Editing a nanobody against CDP-diacylglycerol--glycerol-3-phosphate 3-phosphatidyltransferase

The target was CDP-diacylglycerol--glycerol-3-phosphate 3-phosphatidyltransferase from Pseudomonadota.

Target sequence: MGDPKSMSDDQFLAAFLDSSMPPAGFDHLGHMRAAWLLLQRRPFEDAVAETCNAIARLATRLGVPEKYNRTLSEALVRLMAHGGASNRALSWPDFLAANADLVGDARRVLVRHYSDETLYSEAARECFTAPDRQPLPL

Starting nanobody, numbered sequentially rather than by an antibody scheme: QLQLVESGGGLVQAGGSLRLSCTASGSAYFMGWFRQGPGKEREFVASIILSSGKTYYADSVKGRFTISRDNAKNTLYLQMNSLKSEDTAVYYCAAFNLRYSGLSVFHWGKGTRVTVSS

Co-folded model of the target and the binder:
């Protein structure tokens, strides 16, 4: 049985995309790793859509579809891209160090762009909603 | 449990310099500095990967601040030069462990206050 943190990049991404990822891989760092891998391998808008769709499918598979929030998921991917996730010169560990705020303080980053009322609205959960505060950088 | 002890904060005139220190009780994958100014959200300042020494900086501090580490003393430094009033903040040391067993923990120090006066 594969521990998500011991999976190779190819194993991790395959499990994420086909919804076979165990619950241990469905956390903040796991979402970031999937987004990072897709941003490395796909055109930007495709990486955004594919990441968000995979998160939604995996949340449904794991019995927690109500945890999916399209706006939150897409904002994270866009912030990661701004932080250099598409830059192939940054390894996964280097990307994490360069974006320590997204790793350890993501809530603080998101509040610069969204009020709670907007981010957790029913509309925002279902469809990407533009920030009601500062614009996202991408 | 990884423990982080900051020191070196104080009052300094604009244009001046100050060096912050953070002693870590154990190992980390990367360490860094964050800050929270009056009425603002906490923000990233700088980080360093402990094994390679590679560093990253927020745009607002590039060229003025230097993060470094003394491996023998297990101590992280932030050299702050050309200080501005907007650098006034509580500065937090932080450390991230990416453990082989899959445990990842982000640790925070208690902070040290820096006040830049005109």
């Amino acid at each position: 049985m594969g521990d998500p943190k011991s999976m190779s990049d190819d194993q991790f991404l395959a499990a994420f995309l086909d919804s076979s990822m165990p619950p241990a891989g469905f956390d903040h760092l796991g979402h970031m790793r999937a987004a990072w891998l897709l941003l490395q391998r796909r055109p930007f808008e495709d990486a955004v859509a594919e990441t968000c769709n995979a998160i939604a499918r995996l949340a449904t598979r794991l019995g927690v579809p109500e945890k999916y929030n399209r706006t939150l998921s897409e904002a994270l991917v866009r912030l990661m891209a701004h932080g250099g996730a598409s830059n192939r010169a940054l390894s996964w560990p280097d990307f994490l160090a360069a974006n320590a705020d997204l790793v350890g303080d993501a809530r603080r980053v998101l509040v610069r762009h969204y009020s709670d009322e907007t981010l957790y609205s029913e509309a925002a959960r279902e469809c990407f909603t533009a920030p009601d505060r500062q614009p996202l950088p991408l | 449990q990884l423990q982080l002890v900051e020191s070196g904060g104080g009052l300094v005139q604009a244009g001046g310099s100050l060096r912050l220190s953070c002693t870590a009780s154990g190992s980390a994958y990367f360490m860094g500095w964050f800050r929270q100014g009056p009425g603002k959200e906490r923000e990233f300042v700088a980080s360093i990967i402990l094994s390679s020494g590679k560093t990253y900086y927020a745009d607002s501090v590039k060229g003025r601040f230097t993060i470094s580490r003394d491996n023998a003393k297990n101590t992280l430094y932030l050299q702050m030069n050309s200080l501005k009033s907007e650098d006034t903040a509580v500065y937090y040391c932080a450390a991230f462990n990416l453990r082989y067993s899959g445990l990842s923990v982000f640790h925070w120090g208690k902070g040290t206050r820096v006040t830049v006066s005109s």

All structures and outcomes here came from comparing computed models, and none was measured.

Step 1. With F30Q/S104Q, the nanobody was predicted to bind much more weakly, so the starting design remained the baseline. Binder Phe30 had rested against target Leu96, Ala97 and Ala100, while binder Ser104 only grazed target Lys5 and Leu29. The variant could not be placed reliably. A polar amide probably suited that nonpolar helical patch poorly, although the two edits were not separated.

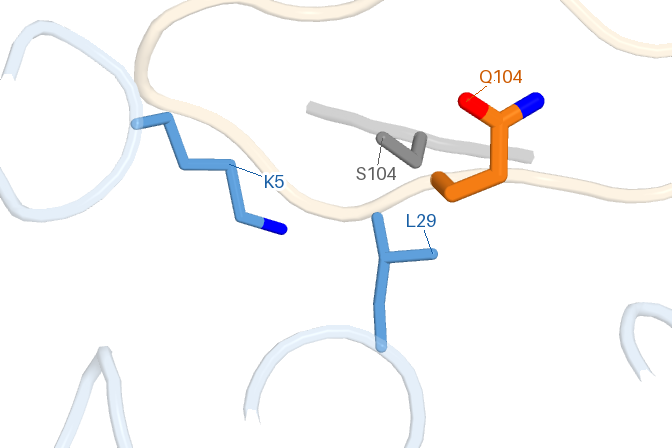
S104Q near target Lys5 and Leu29, with the old side chain gray, the new one orange and target residues blue. In every panel, a dashed line is a polar contact in that particular model; the discussion ignores those that don't recur across predictions.

Step 2. R99S was expected to hurt badly and was dropped. Binder Arg99 had made no consistent contact with the target, yet serine there left the binding mode uncertain. The contacts did not explain this loss.

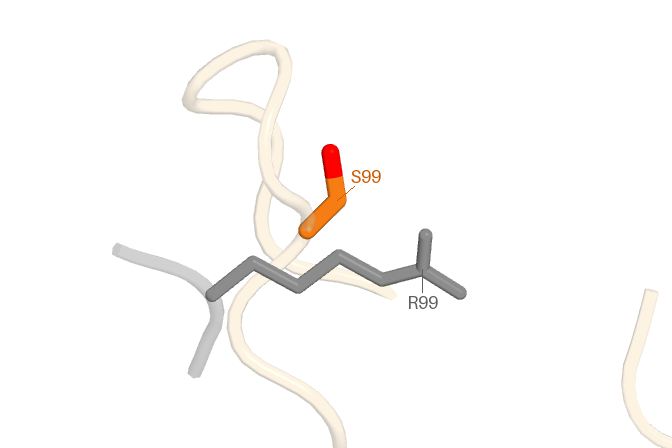
R99S, with no target residue close enough to be drawn.

Step 3. F30W/K54H/F106N gave far weaker predicted binding and was discarded. Binder Phe106 had covered target Ala100, Val103 and Gly104, whereas binder Lys54 only brushed target Asp94. No dependable complex emerged. Asparagine may have given up useful hydrophobic contact, or tryptophan may have crowded the site of binder Phe30.

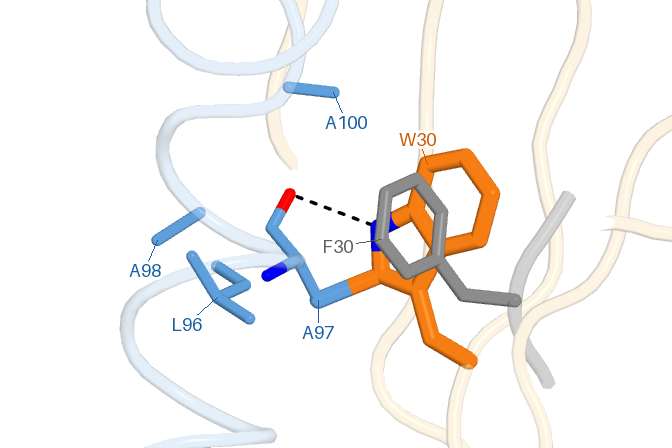
F30W beside target Leu96, Ala97, Ala98 and Ala100.

Step 4. Y56I alone was predicted to weaken binding greatly, leaving the baseline unchanged. Binder Tyr56 had lain across target Asp94, Ala97 and Ala98, and the isoleucine variant found no clear placement. Hydrophobicity alone seemed insufficient: a flat ring can cover small alanines in a way that a shorter, branched side chain may not.

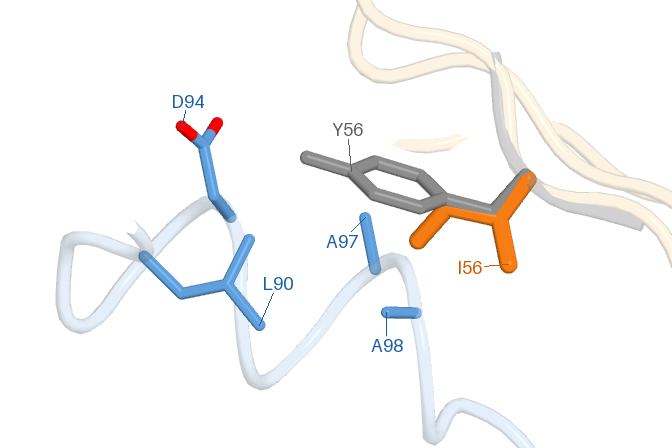
Y56I with target Leu90, Asp94, Ala97 and Ala98.

Step 5. G102W was rejected, as it was expected to hurt severely. The backbone of binder Gly102 had formed a hydrogen bond with target Lys5, but with tryptophan the complex was too uncertain to interpret. The large indole plausibly lacked room or forced the loop into another shape.

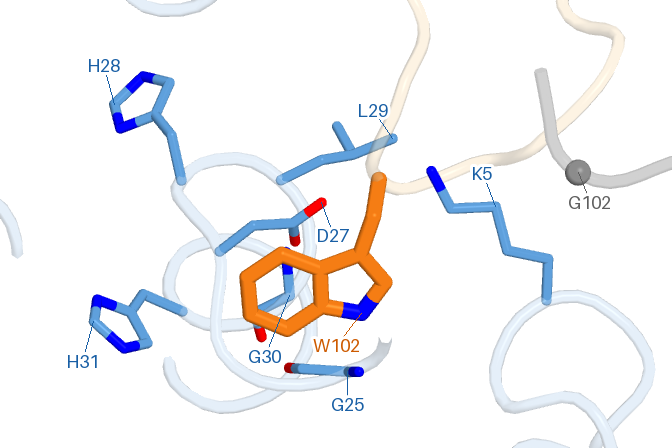
G102W near target Lys5, Asp27, His28 and Leu29.

Step 6. The Y56N/S101Q/F106Y variant was predicted to bind far more weakly and was set aside. It had no trustworthy orientation on the target. Binder Ser101 had only skimmed target Asp3, so, given step 4, losing the ring of binder Tyr56 was a likelier cause, though any of the edits could have contributed.

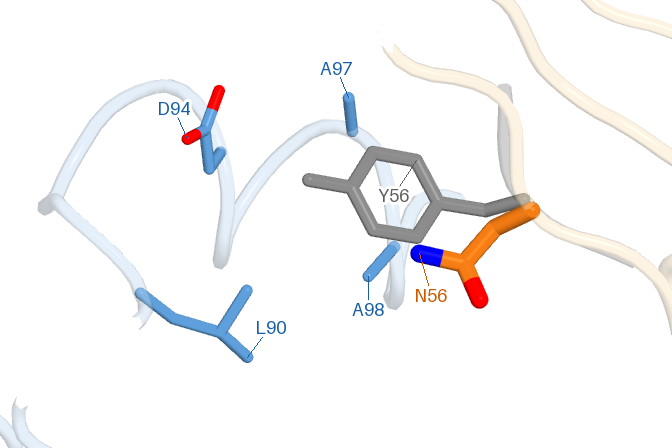
Y56N beside target Leu90, Asp94, Ala97 and Ala98.

Step 7. Predicted binding fell sharply with F30V/I49D/S101N, and the baseline stood. Binder Ile49 had sat against target Asp94 and Ala97, so aspartate there would have brought two negative charges together. Valine would also have covered less of the helix than binder Phe30 did. Both explanations were inferences, since the variant lacked a reliable structure with the target.

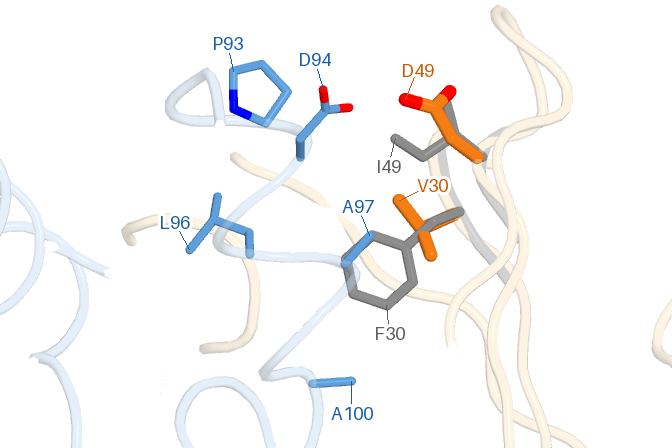
I49D and F30V with target Pro93, Asp94, Leu96, Ala97 and Ala100.

Step 8. S101G/F106Y was expected to hurt a great deal and was not kept. The model settled on no convincing arrangement. Tyrosine may have put a hydroxyl in the nonpolar surroundings of target Ala100 and Val103, or glycine may have loosened the binder loop.

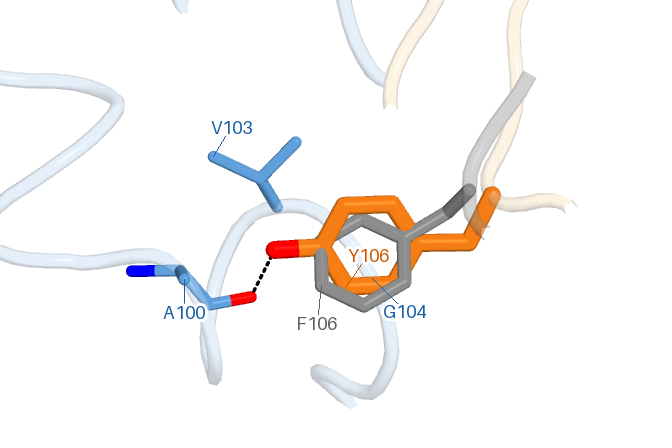
F106Y next to target Ala100, Val103 and Gly104.

Step 9. Y29M/S47L/L98Y was predicted to bind more weakly and was dropped. In the baseline, binder Tyr29 touched target Pro93, binder Ser47 hydrogen-bonded to the backbone of target Ala97, and binder Leu98 just reached target Leu29. The variant sat differently, with its Met29 against target Lys67, its Leu47 against target Pro23, and its Tyr98 among target Ala59, Leu62, Val64 and Lys67. Replacing a small hydrogen-bond donor with leucine may have helped dislodge the original arrangement.

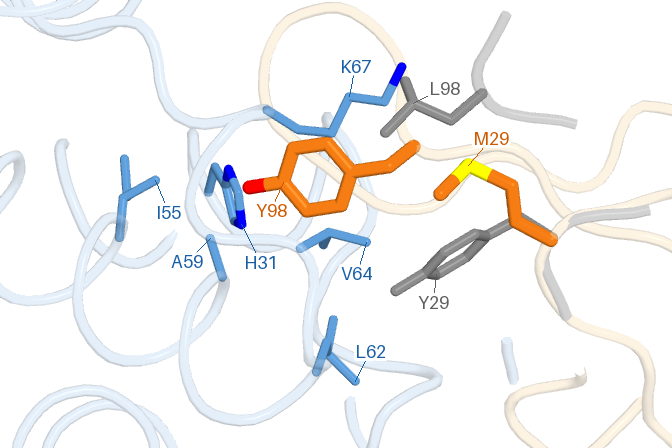
L98Y and Y29M near target Ala59, Leu62, Val64 and Lys67, with the old binder laid onto the new pose.

Step 10. Y56T led to much weaker predicted binding, so tyrosine stayed. The variant could not be positioned with confidence. Threonine retained a hydroxyl but presumably could not span target Asp94, Ala97 and Ala98. Together with step 4, this suggested that the position needed the ring's reach and surface.

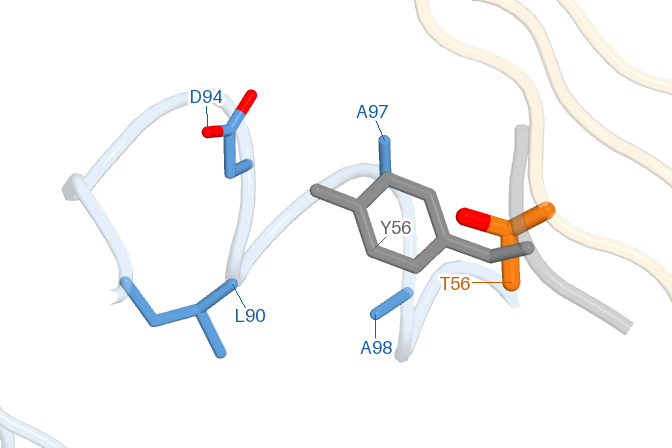
Y56T with target Leu90, Asp94, Ala97 and Ala98.

Step 11. Y29P/Y56L/F106V was expected to hurt heavily and was discarded. It removed the aromatic rings that had met target Pro93, Ala97 and Val103, among other residues, and no credible complex remained. The loss of binder Tyr56 might have sufficed, though proline could also have distorted its loop.

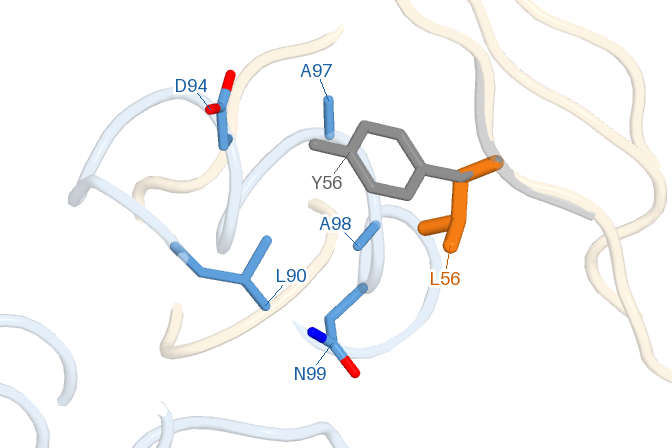
Y56L near target Asp94, Ala97, Ala98 and Asn99.

Step 12. For Y29M/S47A/S101V, the prediction was far weaker binding, and the baseline held. The new contacts could not be read reliably. Alanine lacked the hydroxyl that binder Ser47 had offered to the backbone of target Ala97, and methionine replaced the ring beside target Pro93, but neither change was isolated.

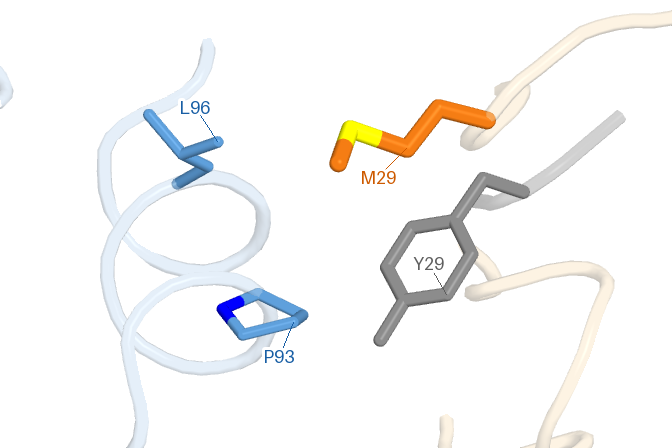
Y29M beside target Pro93 and Leu96.

Step 13. I49L/Y56L/S104D was predicted to bind much more weakly and was rejected. Binder Ile49 and Tyr56 had shared the surface around target Asp94 and Ala97, and the variant had no well-defined placement. The result matched the earlier replacements of binder Tyr56, without clearing the other edits.

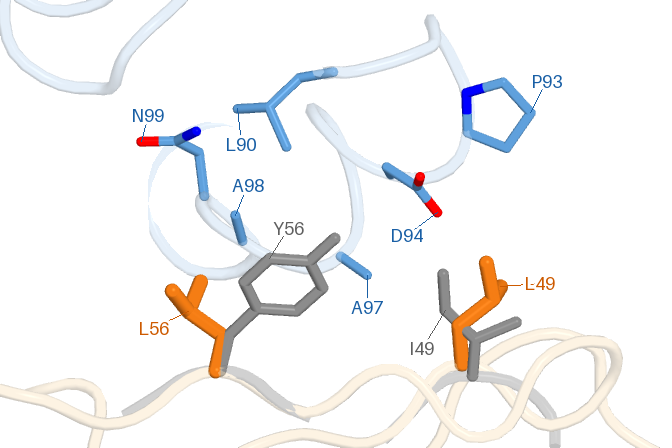
Y56L and I49L with target Pro93, Asp94, Ala97 and Ala98.

Step 14. With K54S, the nanobody was predicted to bind much more tightly, and this became the baseline. Binder Ser54, like the lysine before it, made only glancing contact with target Asp94. Elsewhere, binder Tyr100 gained packing against target Pro4 and Lys5. The local contacts did not explain so large a gain; perhaps removing a long, flexible side chain let the nanobody settle better.

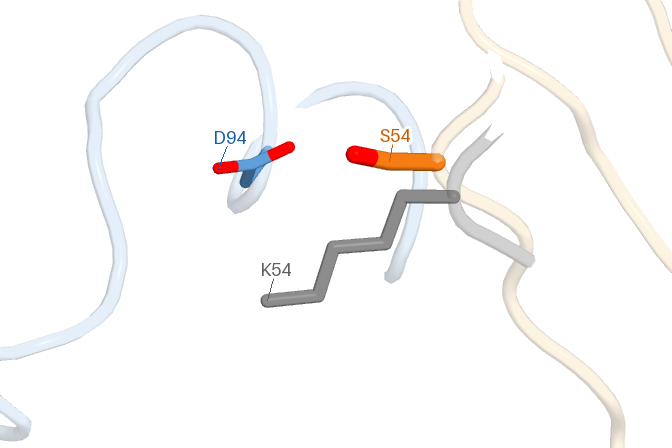
K54S beside target Asp94.

Step 15. V105L/F106S was expected to help and was carried forward along with K54S. Binder Val105 had lacked a consistent contact, whereas leucine reached target His28 and Leu29. Binder Ser106 merely grazed target Gly104, giving up the phenylalanine's packing there and on target Val103. Meanwhile, binder Phe96 traded target Leu29 for Ala100, and binder Leu98 picked up target Leu96. This redistribution of nonpolar contacts may have outweighed the lost ring, which was evidently dispensable in this setting.

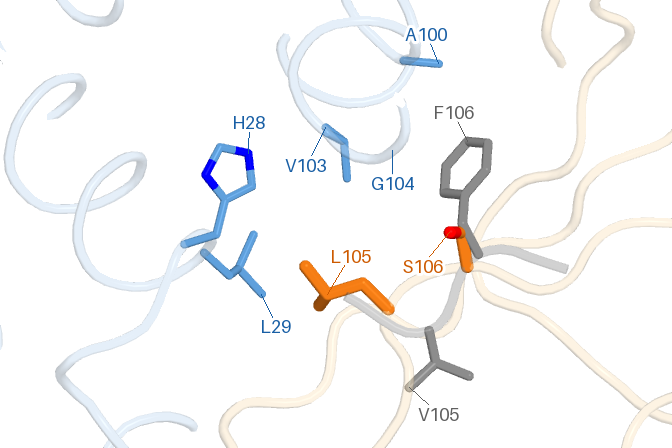
F106S and V105L with target His28, Leu29, Ala100, Val103 and Gly104.

Step 16. I49L/Y100R/S101Y left predicted binding about the same and was not adopted. Binder Leu49 kept the isoleucine's contacts with target Pro93 and Asp94 but lost Ala97. Binder Tyr100 had lain against target Lys5, Leu29 and Gly30, while binder Ser101 had touched target Ala24 and hydrogen-bonded through its backbone to target Asp27. Neither replacement held a steady contact, though binder Phe30 gained target Val103. Either those loop contacts were worth little, or the gain offset them.

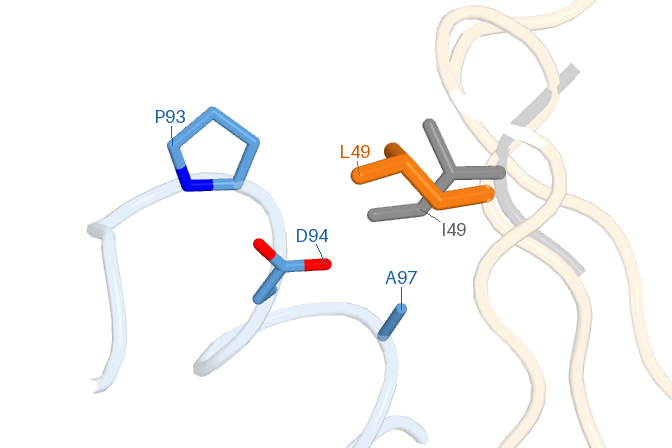
I49L next to target Pro93, Asp94 and Ala97.

Step 17. Y29S/Y100G/G102D was predicted to bind more tightly and joined the baseline. Binder Ser29 gave up the contact with target Pro93, and binder Gly100 only brushed target Lys5. Binder Gly102 had by then no steady contact, but aspartate there met target Asp27 and His28 and hydrogen-bonded to the latter's backbone. Binder Leu105 also gained target Val103. The new bond, perhaps eased by a more flexible loop, may have outweighed repulsion between the two aspartates, although no edit could be credited alone.

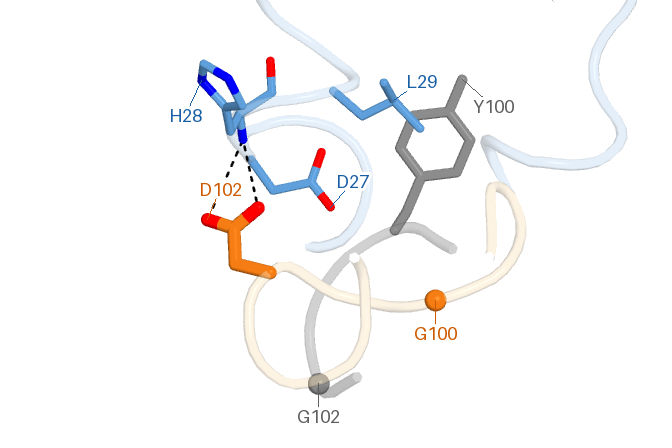
Y100G and G102D near target Asp27, His28 and Leu29, with the old binder laid onto the new pose.

The best design overall carried Y29S/K54S/Y100G/G102D/V105L/F106S. It had a confidently modelled interface and was predicted to bind far more tightly than the start.

Final sequence: QLQLVESGGGLVQAGGSLRLSCTASGSASFMGWFRQGPGKEREFVASIILSSGSTYYADSVKGRFTISRDNAKNTLYLQMNSLKSEDTAVYYCAAFNLRGSDLSLSHWGKGTRVTVSS

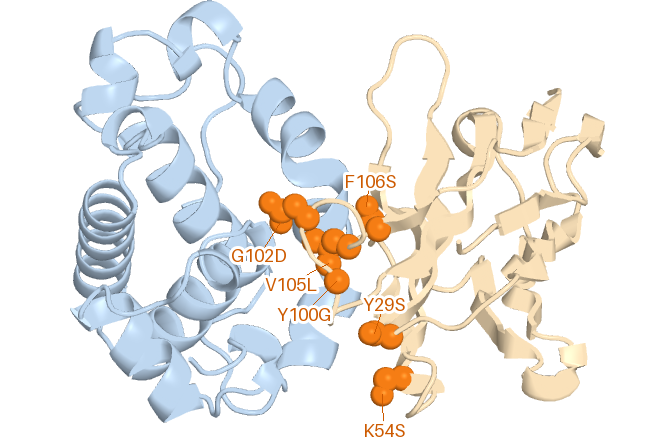
The whole final complex, with the target pale blue, the binder pale orange and side chains that differ from the start as orange spheres.

The predictions favored a binder that covered the target's alanine-rich helical surface, from Pro93 to Asp105, with aromatic and aliphatic side chains. Binder Phe30, Phe34, Phe44, Ile49, Tyr56, Phe96, Leu98, Leu105 and Trp108 provided that cover. Among these, the evidence was strongest for Tyr56, which also hydrogen-bonded to target Asp94 in the final model. Several of the others were never edited, so their roles rested on contacts alone.

The favored design also had polar groups that reached the target's backbone: binder Ser47 to target Ala97, binder Asp102 to target His28, and binder Arg99 to target Lys5. Binder Arg42 added a salt bridge with target Asp105. Serine in place of lysine at binder position 54 was the only gain traced to a single edit.

On the binder, the predictions argued against replacing Tyr56 with a nonaromatic residue, shortening Arg99 to serine, or putting tryptophan at 102. Less directly, they disfavored changing Phe30 or Ser47, or placing an acid at 49. The rings at 29, 100 and 106 could be given up in combinations that made new contacts elsewhere.